The starting design was a 68-residue minibinder directed against the Gp37 protein from Ktedonobacterales, of which the sequence shown may represent one domain.

Target sequence: MTEYPVDSPFLPGDALVGPIIRQIAAIIRQQVAGVSIVYETPPDAPPEHNGVLLALSGFRIISDTNGKLLVSVRVGVRHMIRRASFDENIAEAYAYIMPYLQAFSAWRNQTLNGLARQVTPTHGGVTQLVASGQTFVCLIVNLDVLTEFNIPTS

Starting binder sequence: LVRLPEGEPYEIEVDGQEVTVRYMNGLLFFFVENDDGLHWYSVEAEDYGDVDELTKEDLEEIAREAMQ

Predicted starting complex, target first:
Amino acid sequence: MTEYPVDSPFLPGDALVGPIIRQIAAIIRQQVAGVSIVYETPPDAPPEHNGVLLALSGFRIISDTNGKLLVSVRVGVRHMIRRASFDENIAEAYAYIMPYLQAFSAWRNQTLNGLARQVTPTHGGVTQLVASGQTFVCLIVNLDVLTEFNIPTS
Amino acid sequence: LVRLPEGEPYEIEVDGQEVTVRYMNGLLFFFVENDDGLHWYSVEAEDYGDVDELTKEDLEEIAREAMQ
Repeated sequence: MTEYPVDSPFLPGDALVGPIIRQIAAIIRQQVAGVSIVYETPPDAPPEHNGVLLALSGFRIISDTNGKLLVSVRVGVRHMIRRASFDENIAEAYAYIMPYLQAFSAWRNQTLNGLARQVTPTHGGVTQLVASGQTFVCLIVNLDVLTEFNIPTS
Repeated sequence: LVRLPEGEPYEIEVDGQEVTVRYMNGLLFFFVENDDGLHWYSVEAEDYGDVDELTKEDLEEIAREAMQ
């Protein structure tokens, strides 16, 4: 039995993580051709071919100045490919690499519609997964989202 | 000195391994292929100075560091 690559649960509430996930999903739907579906929460079943899973994989507080927190939120993008042949899976996954890197390095996408100061694709790769008896090739794009939010300190 | 037009591949070798470099939107991307697929890493080019002043040896050292 092989499980999906789920790195972390969502953080509480929509005030921090939910809106960021929704903007990343919107960019993928609009700017990465060939994507069949973007899962903003973990699906109950194996993902569709060319389905994309988004998950929070971490965060850290970089600084705190008078209740203004600078936070790095890490979002994992997992593009799932399910063809009959591994060679075809690998070739298709490679074709998606540049669209993702171009989308998330592009200046127009850096602010996530006002939610972030910067989004950076930091690392990733193409790897093989087996989930629920099915073999997938997974393109991984890890995004660091630099954002600010205020916590009342007075 | 190397020429890195936006998005164009440039080939280097790091510790016997072939690495493709691309410069896009202020980021240097390093692509490495092994038995289980392609892996990539990025750094902010600005952290290493003016990209127009980088040598092939500079890129190899940056790649080595990024791939650790």

All structures and changes in binding described here were computed, and none was checked by experiment.

The binder lay against a target helix and a neighboring strand. Its fourth strand paired with the target's, forming backbone hydrogen bonds from Leu38, Trp40 and Ser42 to target Val126, Gly124 and Thr122, respectively. Binder Arg22, Met24, Phe29, Phe31 and Trp40 covered a hydrophobic patch of the helix made of Ile97, Met98 and Leu101, while binder Leu27 rested on target Thr120 and Pro121. Around this core, binder Asn25, Glu33 and Glu44 hydrogen-bonded to target Ser105, Tyr94 and Gln118, respectively.

A script chose the mutations, applying each set to the best design so far. Mutated positions always belong to the binder.

## Design 1: positions 27, 42 and 44

The combination p.Leu27Arg/p.Ser42Gln/p.Glu44Asp scored far below the starting design and was discarded. On the third strand, Arg27 gave up leucine's contact with target Pro121 but hydrogen-bonded to Ser105, Gln110 and the backbone of Phe104 and Val119. Gln42 kept the strand pairing but lost serine's side-chain bonds to the backbone of target Pro121 and Thr122, and the shorter Asp44 no longer reached Gln118. Binder Trp40 also shifted its contacts, and Asn25 lost a bond to target Ser105. Arginine's new bonds apparently could not offset these changes, though no single mutation can be blamed.

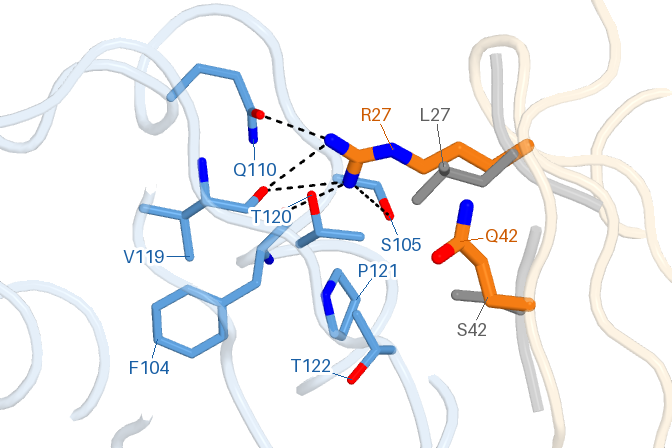
Mutations p.Leu27Arg/p.Ser42Gln near target Ser105, Gln110, Pro121 and Thr122, with old side chains in gray, new ones in orange and target residues in blue. Here and below, any dashes link polar atoms that lie close in one sampled model; the text goes by what most predictions agree on, which may be fewer bonds.

## Design 2: positions 27, 36 and 40

With p.Leu27Arg/p.Asp36Ser/p.Trp40Pro, the binder was predicted to bind far worse, and the set was dropped. The complex could not be modelled reliably. Asp36, in a loop, had only grazed the target, whereas Trp40 had spanned its helix and strand. Proline lacks both an aromatic ring and the amide hydrogen used in strand pairing, making it a plausible but unproven culprit.

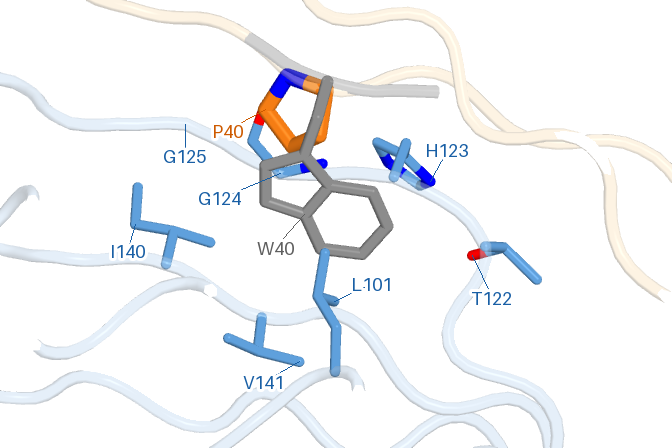
Mutation p.Trp40Pro, laid onto the earlier design's pose, near target Leu101, Gly124 and Val141.

## Design 3: positions 24, 38 and 40

The set p.Met24Leu/p.Leu38Asp/p.Trp40Tyr was predicted to destabilize the complex greatly and was rejected. No dependable binding geometry emerged. Asp38 put a charge where leucine had lain against target Tyr94, and Tyr40 brought a hydroxyl group into largely nonpolar surroundings. Either might be costly, but their effects could not be separated from each other or from that of Leu24.

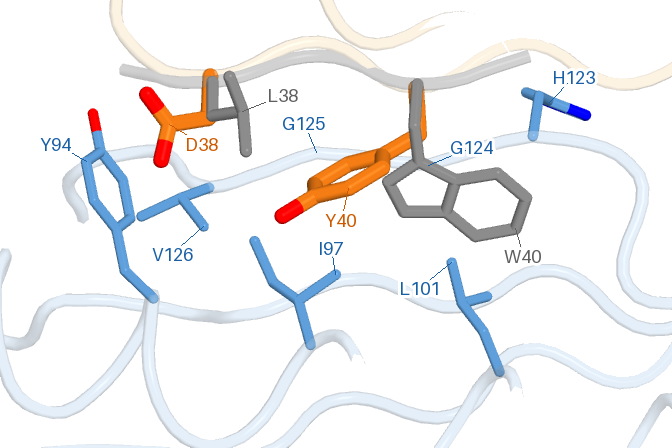
Mutations p.Leu38Asp/p.Trp40Tyr, laid onto the earlier design's pose, near target Tyr94, Leu101 and Val126.

## Design 4: positions 18, 27 and 40

Introducing p.Glu18Asp/p.Leu27Ile/p.Trp40Phe gave a design that scored below the start, which remained the best so far. Position 18 was away from the interface. Ile27 only brushed target Thr120 and Pro121, where leucine had sat firmly. Phe40 retained target Leu101, Val141 and the pairing with Gly124, but lost Pro121 and Thr122, and binder Asn25 lost a bond to target Ser105. Looser contact around Pro121 may have contributed.

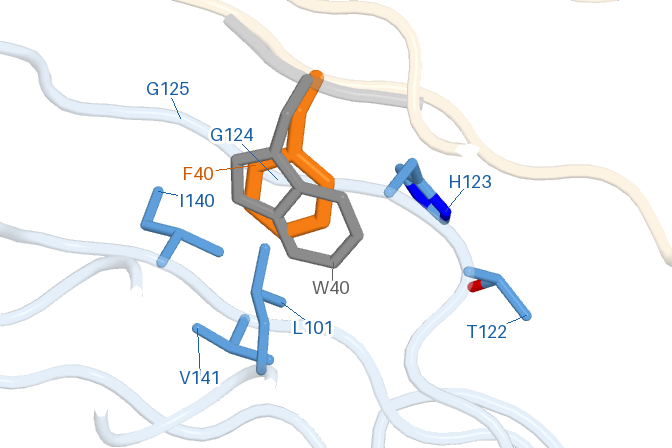
Mutation p.Trp40Phe near target Leu101, Thr122, Gly124 and Val141.

## Design 5: position 24

On its own, p.Met24Gln was predicted to weaken binding and was not kept. From the second strand, methionine had touched target Met98 and Leu101; glutamine held only Met98. The side chains are similar in length, so the polar amide was probably a poor match for this hydrophobic surface.

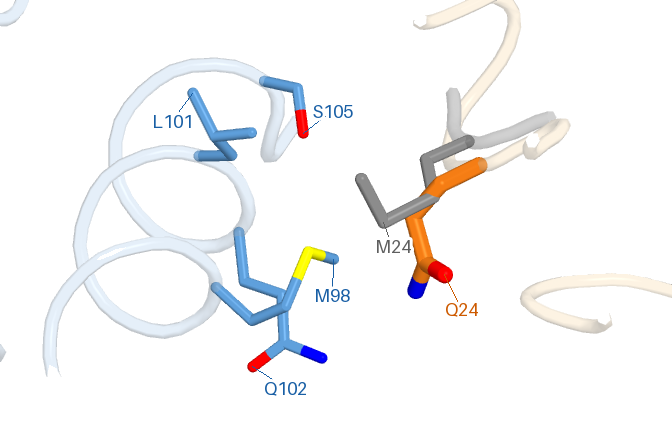
Mutation p.Met24Gln near target Met98 and Leu101.

## Design 6: position 29

The mutation p.Phe29Leu scored far below the starting design and was abandoned. Phe29, on the third strand, had bridged target Leu101 and Pro121, and with leucine the binder could not be placed with confidence. Leucine is also hydrophobic, which suggests that the ring's size and shape mattered.

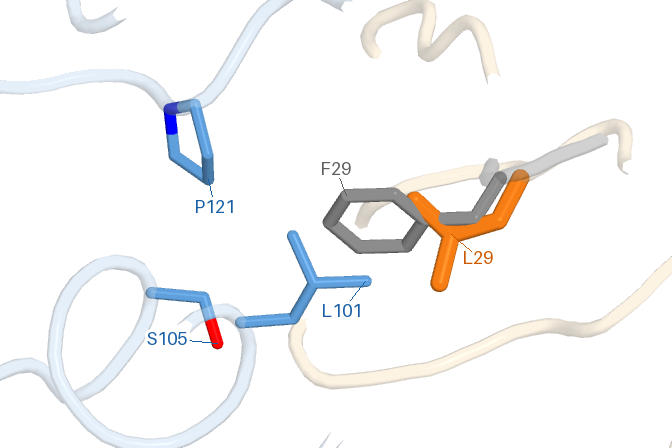
Mutation p.Phe29Leu near target Leu101 and Pro121.

## Design 7: position 24

The mutation p.Met24Leu was predicted to stabilize the complex, and this variant became the best design so far. Leucine kept target Leu101 and exchanged Met98 for Gln102. Being nonpolar but less flexible than methionine, it may have settled against the helix at a lower entropic cost. Its presence in design 3 had therefore probably not caused that decline.

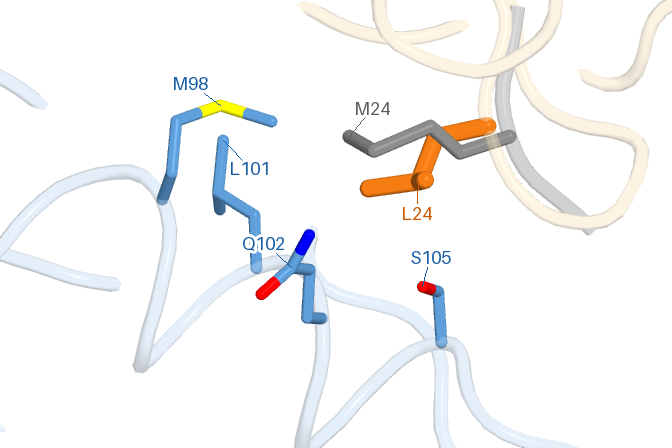
Mutation p.Met24Leu near target Met98, Leu101 and Gln102.

## Design 8: position 24

With p.Leu24Asn, the binder was predicted to bind far worse than the best design so far, so leucine stayed. Asparagine lost target Leu101 and made only glancing contact with Met98, Gln102 and Ser105. It resembles leucine in shape, so this result, like that for glutamine, pointed to a need for a nonpolar side chain.

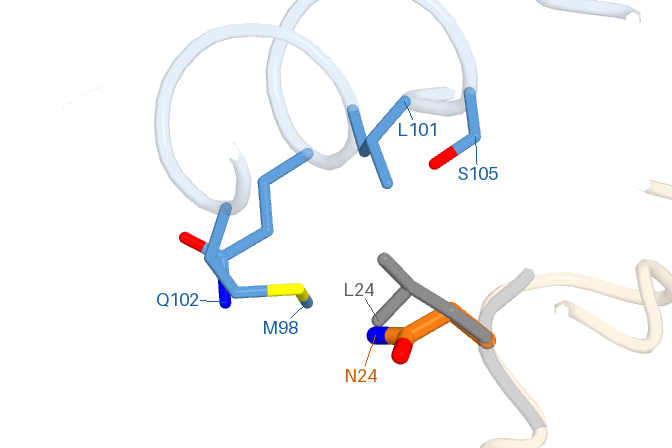
Mutation p.Leu24Asn near target Met98, Leu101, Gln102 and Ser105.

## Design 9: position 25

The loop mutation p.Asn25Met scored far below the best design so far and was set aside. Asn25 had hydrogen-bonded to the side chain and backbone of target Ser105, and the methionine variant yielded no reliable model of the complex. Methionine cannot reproduce those bonds and may also suit the tight turn less well.

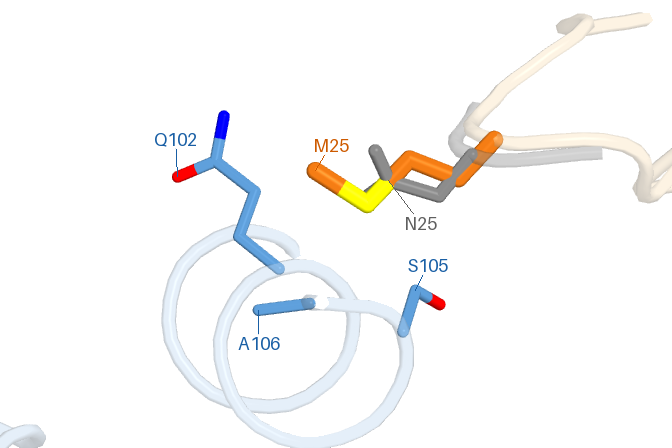
Mutation p.Asn25Met near target Gln102, Ser105 and Ala106.

## Design 10: position 44

The charge reversal p.Glu44Arg was predicted to improve binding and was carried forward with Leu24. From the fourth strand, glutamate had hydrogen-bonded to target Gln118; arginine bonded to Thr120 as well. Because these partners are uncharged, the gain probably owed more to arginine's reach and hydrogen-bond donors than to charge attraction.

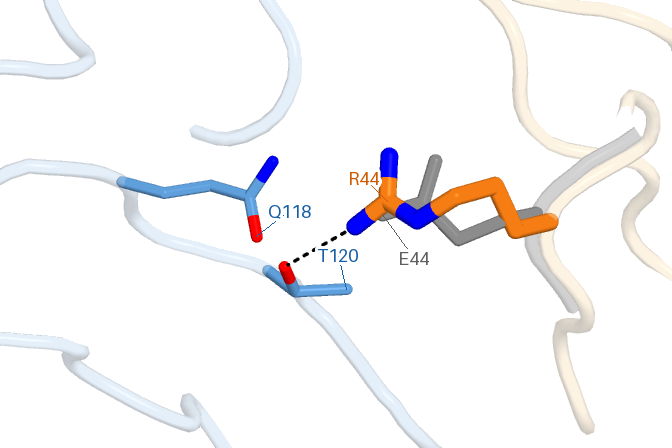
Mutation p.Glu44Arg near target Gln118 and Thr120.

## Design 11: positions 1, 27 and 40

The combination p.Leu1Ser/p.Leu27Ile/p.Trp40Phe scored above the best design so far and replaced it, with all three mutations retained. Position 1 lay outside the interface. Ile27 moved from target Thr120 and Pro121 to Ser105, while Phe40 gave up Pro121 and Thr122 but held Leu101, His123, Gly124 and Val141. Elsewhere, binder Leu24 gained target Met98, Arg44 gained bonds to Gln110 and the Val119 backbone, and Leu38 lost side-chain contact with Val126.

The same mutations at 27 and 40 had been part of design 4, which scored below its parent. Here they may have let the newly present Leu24 and Arg44 fit more closely, although the third mutation also differed and no variant isolated the cause.

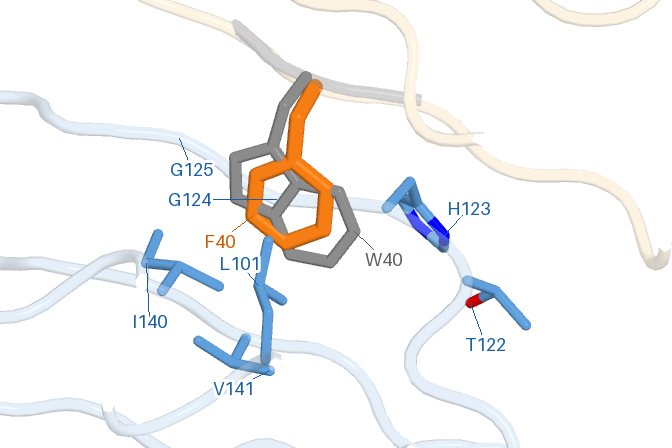
Mutation p.Trp40Phe near target Leu101, His123, Gly124 and Val141.

## Design 12: position 35

The mutation p.Asp35Glu left predicted binding essentially unchanged and was not adopted. Neither residue at this loop position made lasting contact with the target, and the charge was conserved.

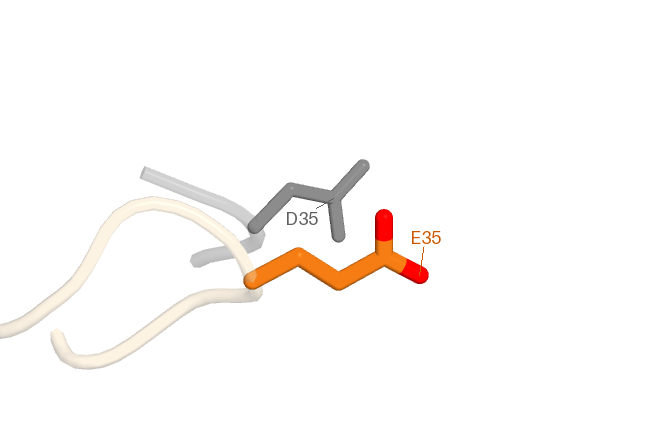
Mutation p.Asp35Glu, with no target residue close enough to be drawn.

## Design 13: position 29

Made in the current background, p.Phe29Leu was predicted to destabilize the complex severely, and phenylalanine remained. Leucine touched target Met98 and Leu101 but lost Pro121, while binder Phe40 picked up target Ile97. Together with design 6, this suggested that leucine was too small to link the target's helix and strand.

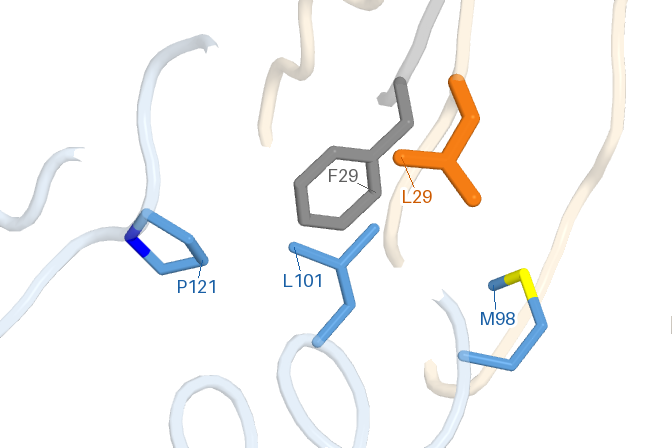
Mutation p.Phe29Leu near target Met98, Leu101 and Pro121.

## Design 14: position 53

With p.Glu53Asp, the design scored about level with the best so far, which was retained. This loop residue had no persistent target partner before or after, so shortening it had little to disturb.

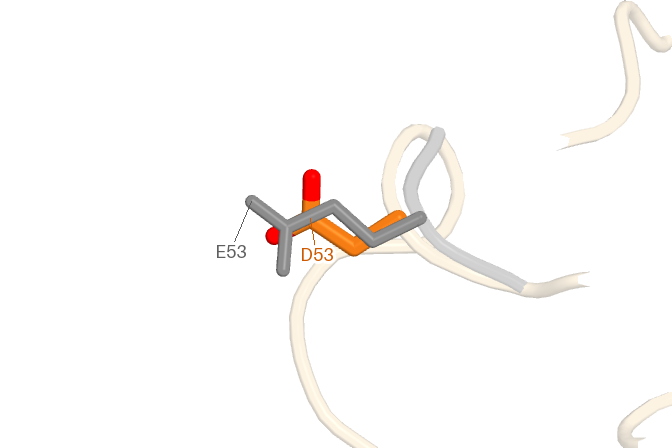
Mutation p.Glu53Asp, with no target residue near enough to be shown.

## Design 15: position 40

The mutation p.Phe40Val was predicted to make binding far worse and was discarded. The ring had lain across target Leu101, His123, Gly124 and Val141; without it, the binder's placement became uncertain. Valine favors strands but probably could not fill the space over Gly124, which has no side chain of its own.

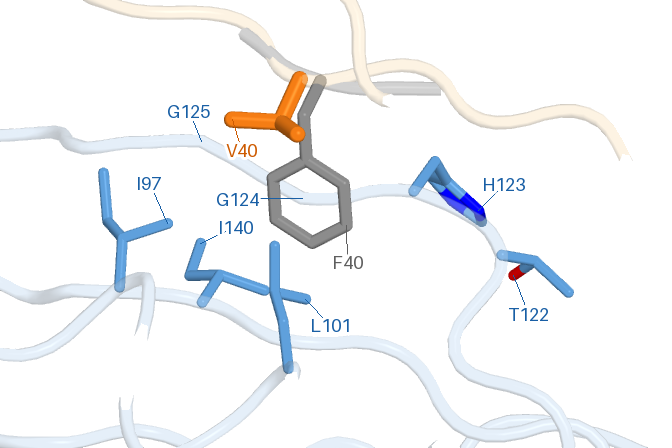
Mutation p.Phe40Val near target Leu101, His123 and Gly124.

## Design 16: position 42

The mutation p.Ser42Lys scored far below the best design so far and was rejected. No trustworthy arrangement of the complex was obtained. Serine's hydroxyl had bonded to the backbone of target Pro121 and Thr122, right beside the paired strands. Lysine, like the glutamine of design 1, was probably too long to do the same.

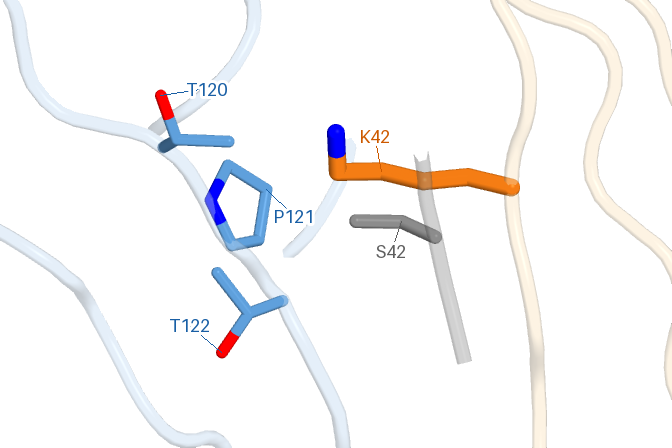
Mutation p.Ser42Lys near target Thr120, Pro121 and Thr122.

## Design 17: position 24

For p.Leu24Ile, the predicted stability of the complex was about the same, and leucine was kept. Isoleucine retained target Met98 but lost Leu101 and Gln102, so the contacts alone did not explain the tie. Nonpolar character may have mattered more here than the exact partners.

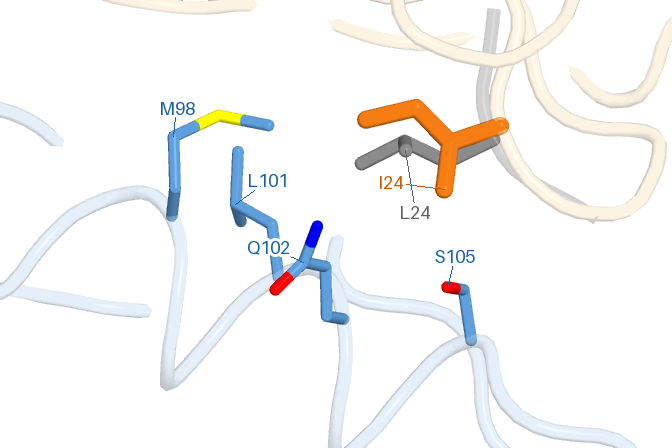
Mutation p.Leu24Ile near target Met98, Leu101 and Gln102.

## Design 18: position 33

The mutation p.Glu33Asp was predicted to bind about as well as the best design so far and was not taken forward. From the third strand, the shorter aspartate still hydrogen-bonded to target Tyr94, suggesting that either carboxylate could serve.

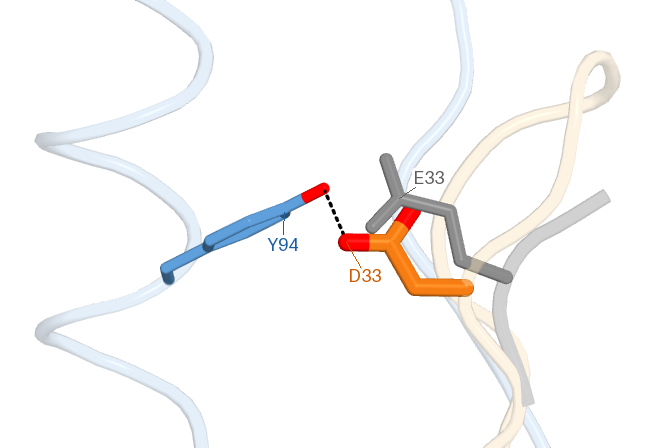
Mutation p.Glu33Asp near target Tyr94.

## What the target wants from a binder

Design 11 was the best overall. Carrying p.Leu1Ser/p.Met24Leu/p.Leu27Ile/p.Trp40Phe/p.Glu44Arg, it scored far above the start, and its interface was modelled with confidence.

Final binder sequence: SVRLPEGEPYEIEVDGQEVTVRYLNGILFFFVENDDGLHFYSVRAEDYGDVDELTKEDLEEIAREAMQ

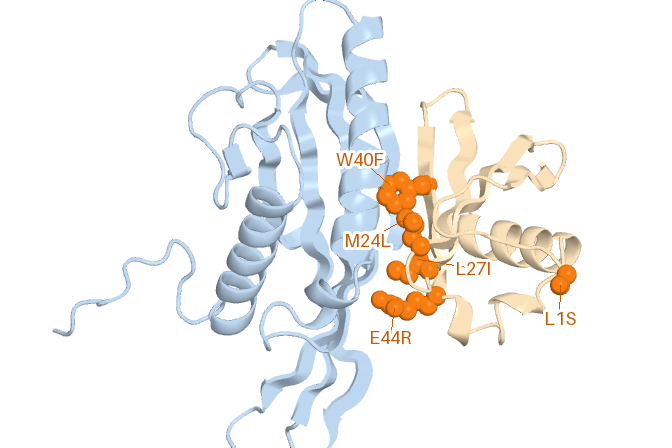
The whole final complex, with the target in pale blue, the binder in pale orange and side chains that differ from the start as orange spheres.

The predictions favored a binder that paired a strand with target Thr122 to Val126, through positions 38, 40 and 42, and covered the hydrophobic helix around target Leu101. That core called for phenylalanine at binder position 29, phenylalanine or tryptophan at 40, and leucine or isoleucine at 24. Binder Arg22, Phe31 and Leu38 completed the cover, though none was varied alone. Leucine and isoleucine at 27 each worked in some background.

At the rim, the predictions favored well-placed hydrogen bonds: Asn25 to target Ser105, the small Ser42 to the backbone of Pro121 and Thr122, an acidic residue at 33 to Tyr94, and the long Arg44 to Gln110, Val119 and Thr120.

They argued against polar amides at 24, methionine at 25, long side chains at 42, and smaller aliphatic residues in place of the rings at 29 and 40. Arg27, Asp38, Pro40, Tyr40 and Asp44 appeared only in low-scoring combinations and remained individually unproven. Conservative changes away from the interface, at 35 and 53, offered no predicted gain.